A binder for this site on a bacterial peptidoglycan-binding domain-containing protein faces a mixed chemical problem. Aromatic and aliphatic side chains lie among arginines, histidines and carboxylates, so the binder must cover nonpolar surface without stranding charged groups away from water or a partner.

The target sequence is: MPELSGPAWVGRFPTSTSTNDLSGNFRNNVDRFIFALEAGGARVSISATLRPPERAYLMHYSWRVARENLAPDSVPALAGVDIDWVHTNGAGETDISVSRVAARQMVAGYEIVYKPALSSNHTLGRAIDMTITNYVGKTFNDASNKATKVNSAVDLHTLGATFGVKKLASDPPHWSDNGH

The starting design, a helical minibinder of 63 residues, is: MTPREYAREKLGYTDDDIDALLDKAARGRLRFDDDDYERSERDPQLRAFMELLLEEMRRYRRR

The two are predicted to dock like this:
């Protein structure tokens, strides 16, 4: 029996913090970049890797029901997510108001500011959110094993790019295989 | 249009939603999704709304 939509879903299918959940070449590239950083004395703190498609589905459709007036019974099903978006009254009729309140509570719990994508570099395992500290003034080997002095965030972004780990400058912790 | 007007008119927020979001930001607890940052590069009104929230978080962090 599916479980009704609402804030109890917000903790389900959590975003990974493991580089093991990154996809293919990007995983290898990130592992090499982090190894080089740590070998040179920097500190790395990972806050996000893979966003499960199930989580992206829940975030996306909670927004659409809550903010875009998508009818709860129009939300497509996703295999593995046994959610019922449709709350009903005592007569078994759709209760749109209760259904939208439940979705709004999910949006608030996910802390969503804008409609989340169903597919993104995080859902594809092609992005990592990490904070890198203690790198200023230090020397790291780049992807060609060339010693590289890093004195600024721009130098750090350039170093990451040699590994194929590209910075999105507007999003402080975000790195990806394409810079997005 | 003001950032609050933008959120109501273009993003479907209620005033209560905006107030709750500002309260979270004022407590230093708000985190933006990666897609929000990417979109804000191309939408100055979204950027202005995000900057309202970011400034509240910066005030918290200065405490």
């Amino acid at each position: 029996m599916p479980e009704l939509s609402g804030p109890a879903w917000v903790g389900r299918f959590p975003t990974s913090t493991s580089t093991n959940d990154l996809s293919g070449n990007f995983r290898n590239n990130v592992d090499r970049f982090i190894f080089a950083l740590e070998a040179g004395g920097a500190r790395v703190s990972i806050s996000a890797t893979l966003r499960p498609p199930e989580r992206a589905y829940l975030m996306h459709y909670s927004w659409r029901v809550a903010r875009e007036n998508l009818a709860p019974d129009s939300v497509p099903a996703l295999a593995g997510v046994d959610i019922d978006w449709v709350h009903t009254n005592g007569a078994g009729e759709t209760d749109i108001s209760v259904s939208r309140v439940a979705a709004r509570q999910m949006v608030a719990g996910y802390e969503i500011v804008y409609k989340p994508a169903l597919s993104s570099n995080h859902t594809l395992g092609r992005a990592i959110d990490m904070t890198i500290t203690n790198y200023v003034g230090k020397t790291f080997n780049d992807a060609s094993n060339k010693a590289t002095k890093v004195n600024s965030a721009v130098d750090l972004h350039t170093l990451g790019a040699t590994f194929g780990v590209k910075k999105l400058a507007s999003d402080p912790p975000h790195w990806s295989d394409n810079g997005h | 249009m003001t950032p609050r007007e933008y959120a109501r008119e273009k993003l479907g927020y209620t005033d209560d939603d905006i107030d709750a979001l500002l309260d979270k930001a004022a407590r230093g607890r708000l985190r933006f999704d990666d897609d929000d940052y990417e979109r804000s590069e191309r939408d100055p009104q979204l950027r202005a709304f995000m900057e309202l929230l970011l400034e509240e978080m910066r005030r918290y962090r200065r405490r």

Every structure and every effect on binding described here is predicted by computation, and none is measured. Each variant is made from the incumbent, the best design so far, and ranked against it. Substitutions are always in the binder, and target residues are identified as such.

Problem: The starting design has no reliably modelled position on the target, so Tyr37, in helix 3, has no assignable contacts. What is the verdict on Tyr37 to Pro?

Solution: Detrimental, by prediction. The variant also lacks a reliable position. Proline has no backbone amide hydrogen to donate and may disturb the helix.

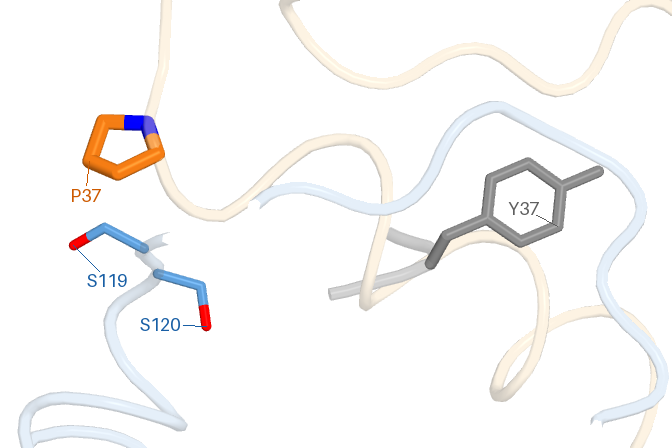
Tyr37 to Pro near target Ser119 and Ser120, with the old binder overlaid on the new pose, the old side chain gray, the new one orange and target residues blue. These views use one predicted model apiece and draw its polar contacts as dashes; the text counts only contacts that most of the models share.

Problem: Gly12 and Arg29 lie in loops, with partners unknown. What would you expect Gly12 to Glu plus Arg29 to His to do to binding, if anything?

Solution: Probably weaken it, according to the model. Placement remains uncertain, so contacts explain nothing, and neither substitution can be blamed alone.

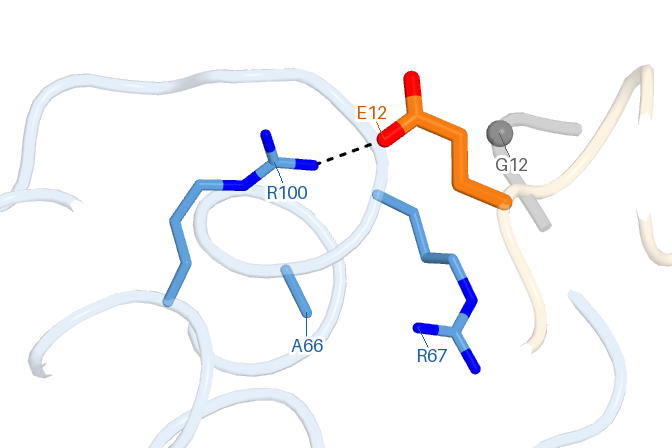
Gly12 to Glu, with target Ala66, Arg67 and Arg100.

Problem: Leu11 sits in helix 1, also without assignable contacts. Does Leu11 to Glu make the design bind better?

Solution: No, predicted binding is worse. No dependable complex emerges to show why, though a carboxylate may be a poor substitute for a nonpolar side chain here.

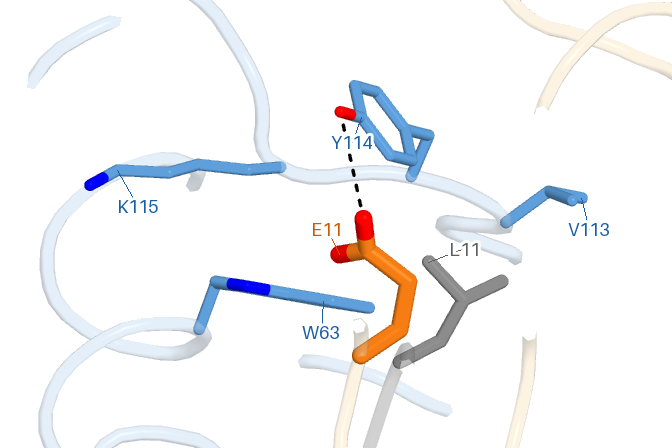
Leu11 to Glu, with target Trp63, Val113, Tyr114 and Lys115.

Problem: Asp34 belongs to helix 3, and its partners are likewise undetermined. What is the verdict on Asp34 to Ser?

Solution: Beneficial, by prediction, and this variant becomes the incumbent. The binder now takes a well-defined position, with Ser34 against target His174. Target Asp129 and Asp171 are nearby, so removing a negative charge plausibly relieves repulsion.

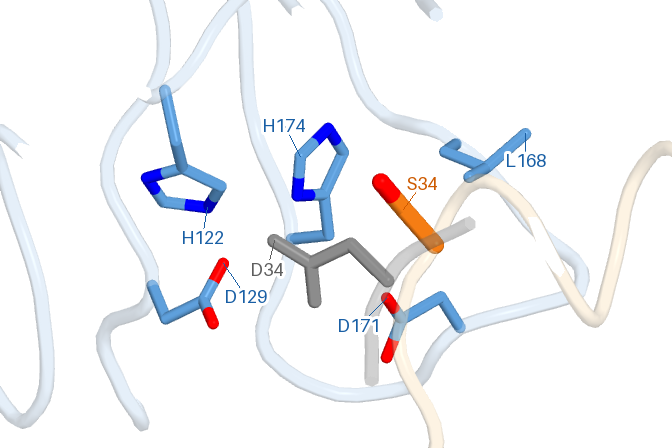
Asp34 to Ser, with target His122, Asp129, Leu168, Asp171 and His174.

Problem: In the incumbent, Tyr37 rests against target Ser170 and Asp171. What would you expect Tyr37 to Met to do to binding?

Solution: Probably weaken it, the calculation says. Methionine keeps both partners and binder Asp36 gains contact with target Tyr114, but binder Arg31 loses its packing against target Pro173. The flat ring may support this part of the interface better than a flexible chain does.

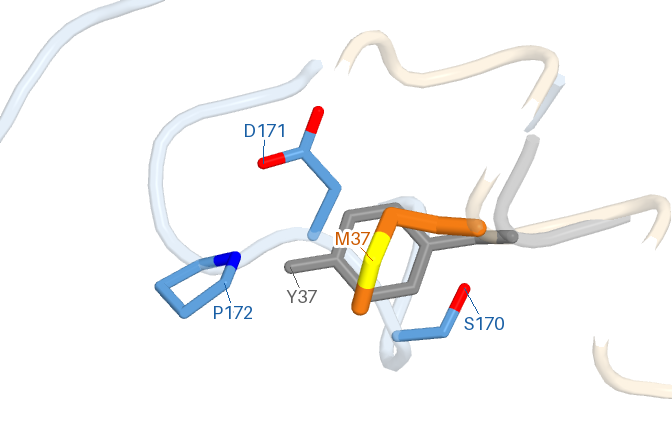
Tyr37 to Met, with target Ser170, Asp171 and Pro172.

Problem: Loop residue Tyr13 lies against target Trp63 and Arg67 and hydrogen-bonds to the backbone of target Val113. Glu38, in helix 3, touches and hydrogen-bonds to target His180. Does Tyr13 to Ile plus Glu38 to Asn improve binding?

Solution: No, modelled binding goes down. Ile13 retains only target Arg67, while Asn38 keeps the interactions with target His180 and adds target Leu168. Binder Leu11 loses target Trp63, and binder Asp17 loses a salt bridge to target Arg104. The losses cluster around position 13, although the pairing leaves the cause open.

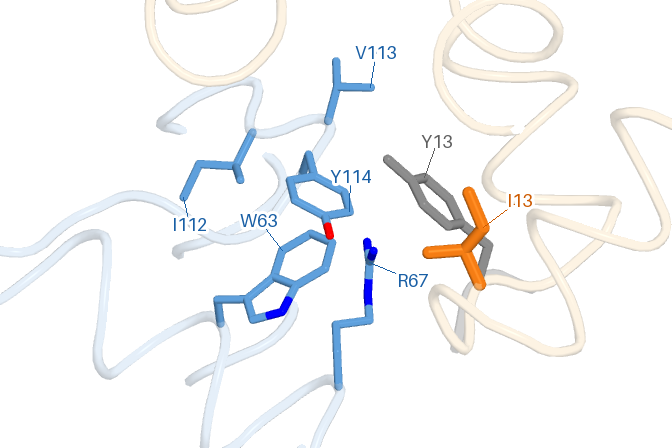
Tyr13 to Ile, with target Trp63, Arg67, Val113 and Tyr114.

Problem: Leu11 nestles against target Trp63 and Tyr114, and Leu46, in helix 4, meets that same tyrosine. What is the verdict on Leu11 to Ser plus Leu46 to Tyr?

Solution: Strongly detrimental, by prediction. The binder can no longer be placed reliably. Serine may leave the aromatic rings uncovered, the new tyrosine may crowd them, or both.

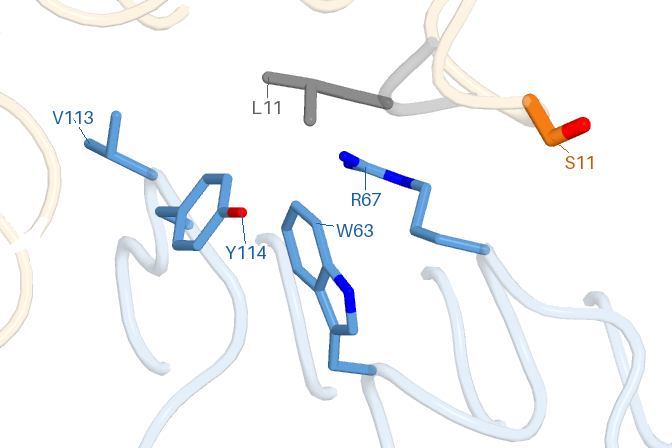
Leu11 to Ser, with the variant overlaid on the earlier design's pose beside target Trp63, Arg67, Val113 and Tyr114.

Problem: Leu11 has the same aromatic partners, target Trp63 and Tyr114. What would you expect from Leu11 to Gln alone?

Solution: Much weaker predicted binding, with no trustworthy arrangement of the complex. Glutamine is close to leucine in size, which suggests that its polar amide is what suits these rings poorly.

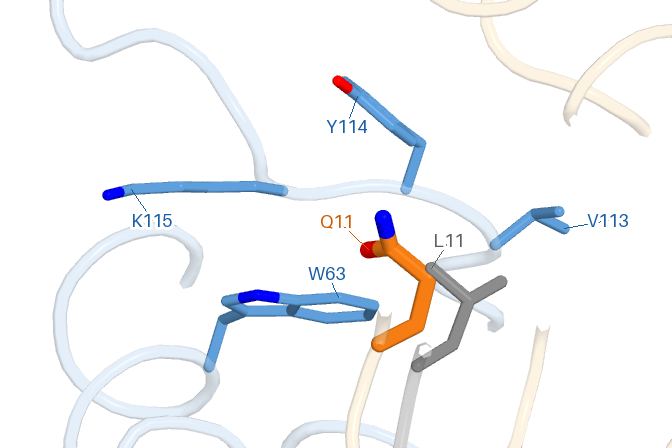
Leu11 to Gln, with target Trp63, Val113, Tyr114 and Lys115.

Problem: Tyr13 still contacts target Trp63, Arg67 and the Val113 backbone. Does Tyr13 to Leu make the design bind better?

Solution: No, it is predicted to bind far worse, and its placement becomes uncertain. Leucine cannot make the side-chain hydrogen bond, and its branched shape may fit badly where a flat ring lies.

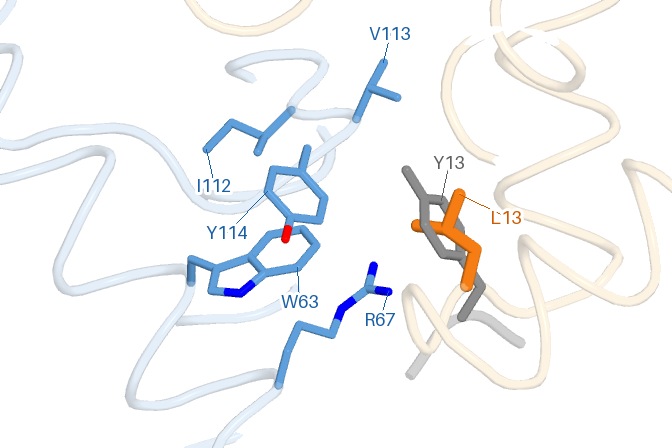
Tyr13 to Leu, with target Trp63, Arg67, Val113 and Tyr114.

Problem: Ser34 touches target His174. What is the verdict on Ser34 to Arg?

Solution: Strongly detrimental in the model, which no longer settles on a complex. A positive charge might seem suited to the neighboring target aspartates, but arginine is probably too bulky for this spot.

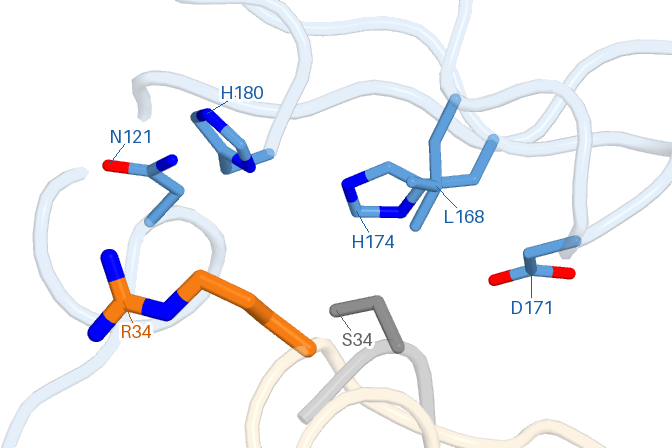
Ser34 to Arg, with target Asn121, Leu168, Asp171, His174 and His180.

Problem: In helix 3, Asp36 only grazes target Val113 and Tyr114, while Tyr37 lies against target Ser170 and Asp171. How would you expect Asp36 to Trp plus Tyr37 to Ser to affect binding?

Solution: The expected effect is a large weakening, and the binder's position is unresolved. The indole may be hard to accommodate, and serine may give up useful packing, but their shares cannot be separated.

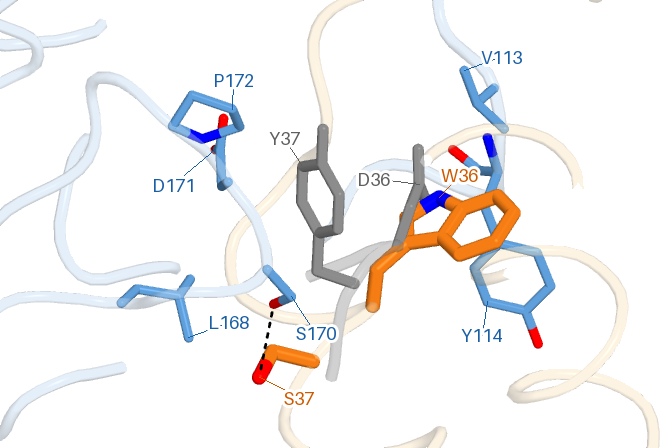
Asp36 to Trp and Tyr37 to Ser, with target Val113, Tyr114, Ser170 and Asp171.

Problem: Tyr13 offers its ring to target Trp63 and Arg67 and a hydrogen bond to target Val113. Does Tyr13 to Ala improve binding?

Solution: Yes, predicted binding goes up, and Ala13 joins Ser34 in the incumbent. Alanine merely brushes target Arg67, but binder Leu11 gains a backbone hydrogen bond to that arginine, and binder Leu53 reaches target Val113. A very small side chain may let its neighbors settle closer, whereas leucine and isoleucine sacrifice the ring while remaining bulky.

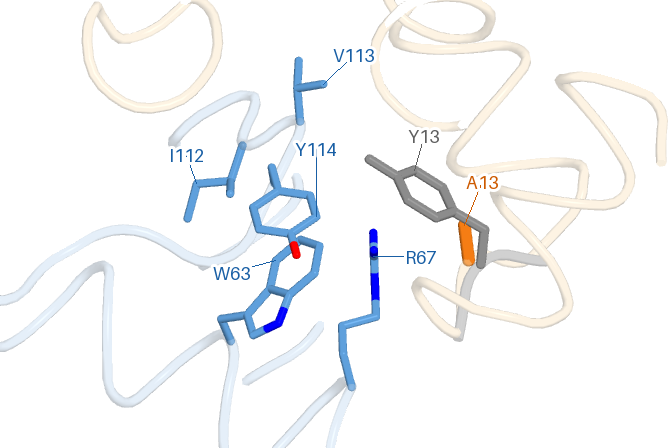
Tyr13 to Ala, with target Trp63, Arg67, Val113 and Tyr114.

Problem: Phe49, in helix 4, presses against target Val113. What is the verdict on Phe49 to Val?

Solution: Strongly detrimental, by prediction, leaving no reliable binding geometry. Valine is also nonpolar, but it may be too short to reach the target or to support the binder's own helical packing.

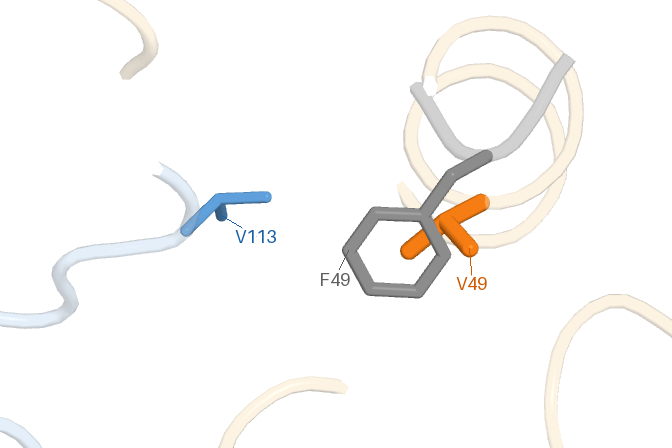
Phe49 to Val, with target Val113.

Problem: Lys24, in helix 2, lies along target Glu111 and forms a salt bridge with it. What would you expect Lys24 to Tyr to do to binding?

Solution: Probably weaken it greatly, according to the model, which cannot place this variant with confidence. Losing the charge pair is a likely reason, and a rigid ring may also fit less readily than lysine's flexible chain.

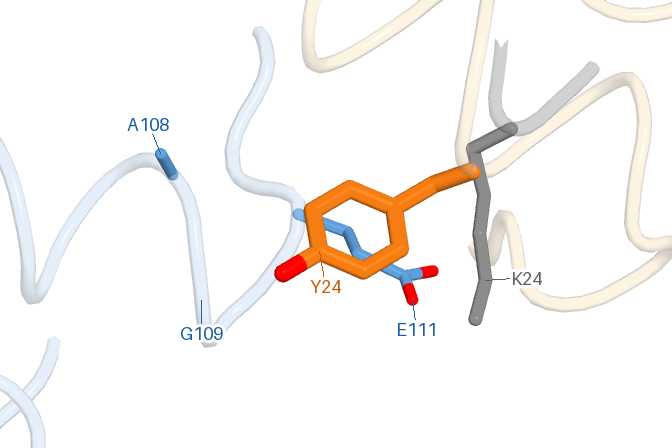
Lys24 to Tyr, with target Ala108, Gly109 and Glu111.

Problem: In the present incumbent, Asp17 of helix 2 forms a salt bridge with target Arg67. Does Asp17 to Glu make the design bind better?

Solution: Yes, computed binding improves, and Glu17 is carried forward. It bridges to both target Arg67 and Arg104 and packs against the latter. Binder Gly12 gains a backbone hydrogen bond to target Arg104, and binder Ser34 gains packing and a backbone hydrogen bond with target Asp171. The extra methylene probably lets one carboxylate reach both arginines.

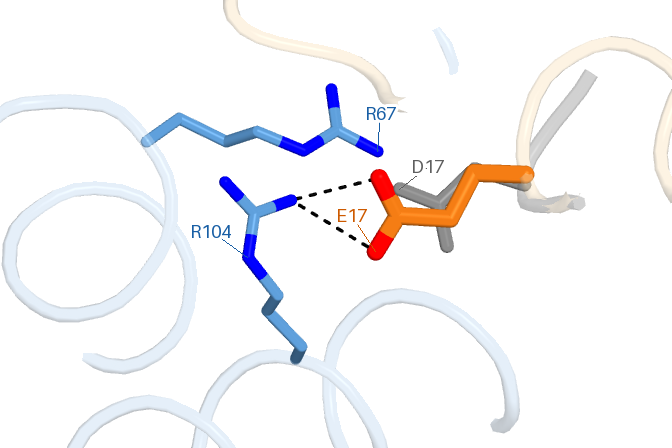
Asp17 to Glu, with target Arg67 and Arg104.

Problem: Leu11 now contacts target Trp63 and Tyr114, with a backbone hydrogen bond to target Arg67. Ser34 meets target Asp171 and His174. What is the verdict on Leu11 to Gln plus Ser34 to Arg?

Solution: Detrimental, by prediction, though the complex stays defined. Gln11 keeps target Trp63 and Arg67 but trades target Tyr114 for a hydrogen bond to the target Val113 backbone. Arg34 touches target His122 and His174 but loses target Asp171, and binder Leu21 parts from target Val113. Each substitution alone leaves an earlier incumbent without a reliable position, so the design carrying Ala13 and Glu17 may be more tolerant.

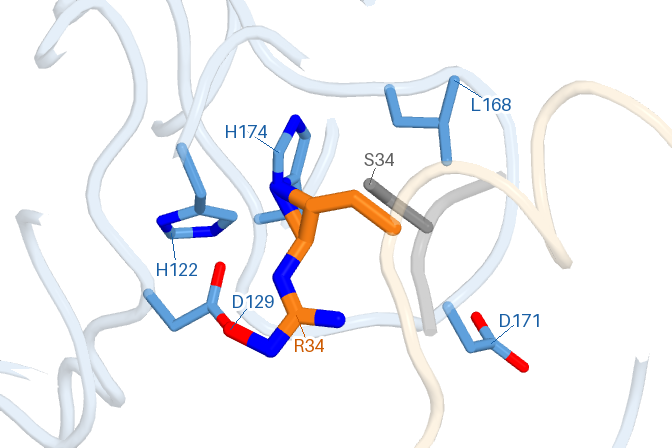
Ser34 to Arg, with target His122, Asp129, Leu168, Asp171 and His174.

Problem: The incumbent retains Leu11, touching target Trp63, Tyr114 and Arg67. What would you expect Leu11 to Ile to do to binding, if anything?

Solution: Weaken it greatly, the model predicts. Ile11 still meets both rings but loses the backbone hydrogen bond to target Arg67. Binder Glu17 and Leu21 stop packing against target Arg104 and Val113, respectively, and binder Ser34 loses its backbone hydrogen bond to target Asp171. Branching next to the backbone may shift the whole binder enough to loosen distant contacts.

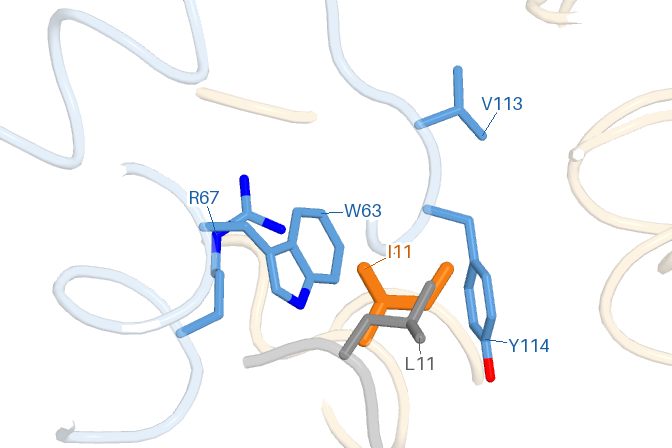
Leu11 to Ile, with target Trp63, Arg67, Val113 and Tyr114.

Problem: Loop residue Phe32 rests on target Val113. Arg39, in helix 3, lies against target Tyr114 and hydrogen-bonds to the backbone of target Lys115. Does Phe32 to Ile plus Arg39 to Ala improve binding?

Solution: Yes, predicted binding rises greatly, and both substitutions enter the incumbent. Ile32 only skims target Val113 and Asp171, while Ala39 keeps target Tyr114 without the hydrogen bond. Binder Asp36 gains contact with target Tyr114, and binder Tyr37 loses target Pro172. Smaller side chains may let helix 3 seat more comfortably, but the contacts do not explain so large a gain, and neither substitution is tested alone.

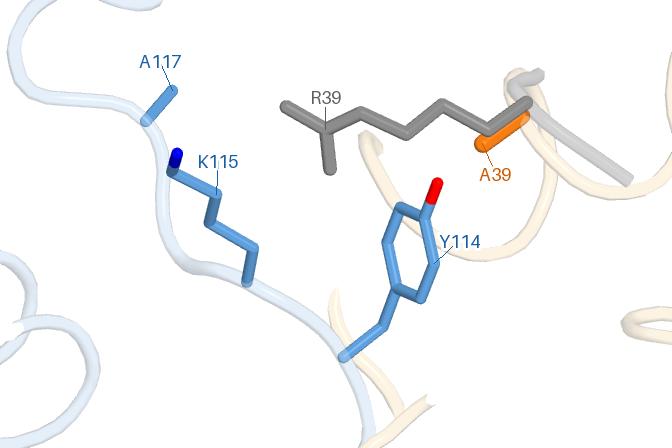
Arg39 to Ala, with target Tyr114, Lys115 and Ala117.

The best design overall combines Tyr13 to Ala, Asp17 to Glu, Phe32 to Ile, Asp34 to Ser and Arg39 to Ala. It ranks far above the start and has a confidently predicted interface.

Its sequence is: MTPREYAREKLGATDDEIDALLDKAARGRLRIDSDDYEASERDPQLRAFMELLLEEMRRYRRR

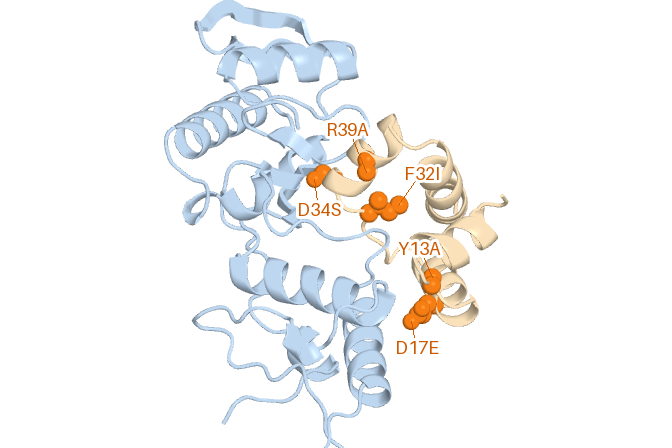
The whole final complex, with the target pale blue, the binder pale orange and side chains that differ from the start as orange spheres.

The predictions favor nonpolar cover for target Trp63, Val113 and Tyr114. Binder Leu11 spans the two rings, Leu46 adds to the packing on the tyrosine, and Leu21, Phe49 and Leu53 gather around the valine. Shape appears to matter alongside hydrophobicity, since isoleucine at position 11 and valine at position 49 both fare far worse.

Around this patch, the predictions favor complementary charges with enough reach. Binder Glu17 pairs with target Arg67 and Arg104, and binder Lys24 with target Glu111. The model also pairs binder Arg31 with target Asp129 and Asp171, and binder Asp33 with target Arg51, although no variant tests these. Along helix 3, it favors a small, neutral serine at 34 beside target His174 and a tyrosine at 37 against target Ser170 and Asp171, while binder Glu38 and Glu41 hydrogen-bond to target His180 and Ser170, respectively.

Less bulk is favored at binder position 13, as alanine, and at 32 and 39 taken together, as isoleucine and alanine. The choices that the predictions advise against are polar or beta-branched residues at 11, branched aliphatic residues at 13, aspartate or arginine at 34, an aromatic in place of Lys24, and loss of the ring at 37 or 49.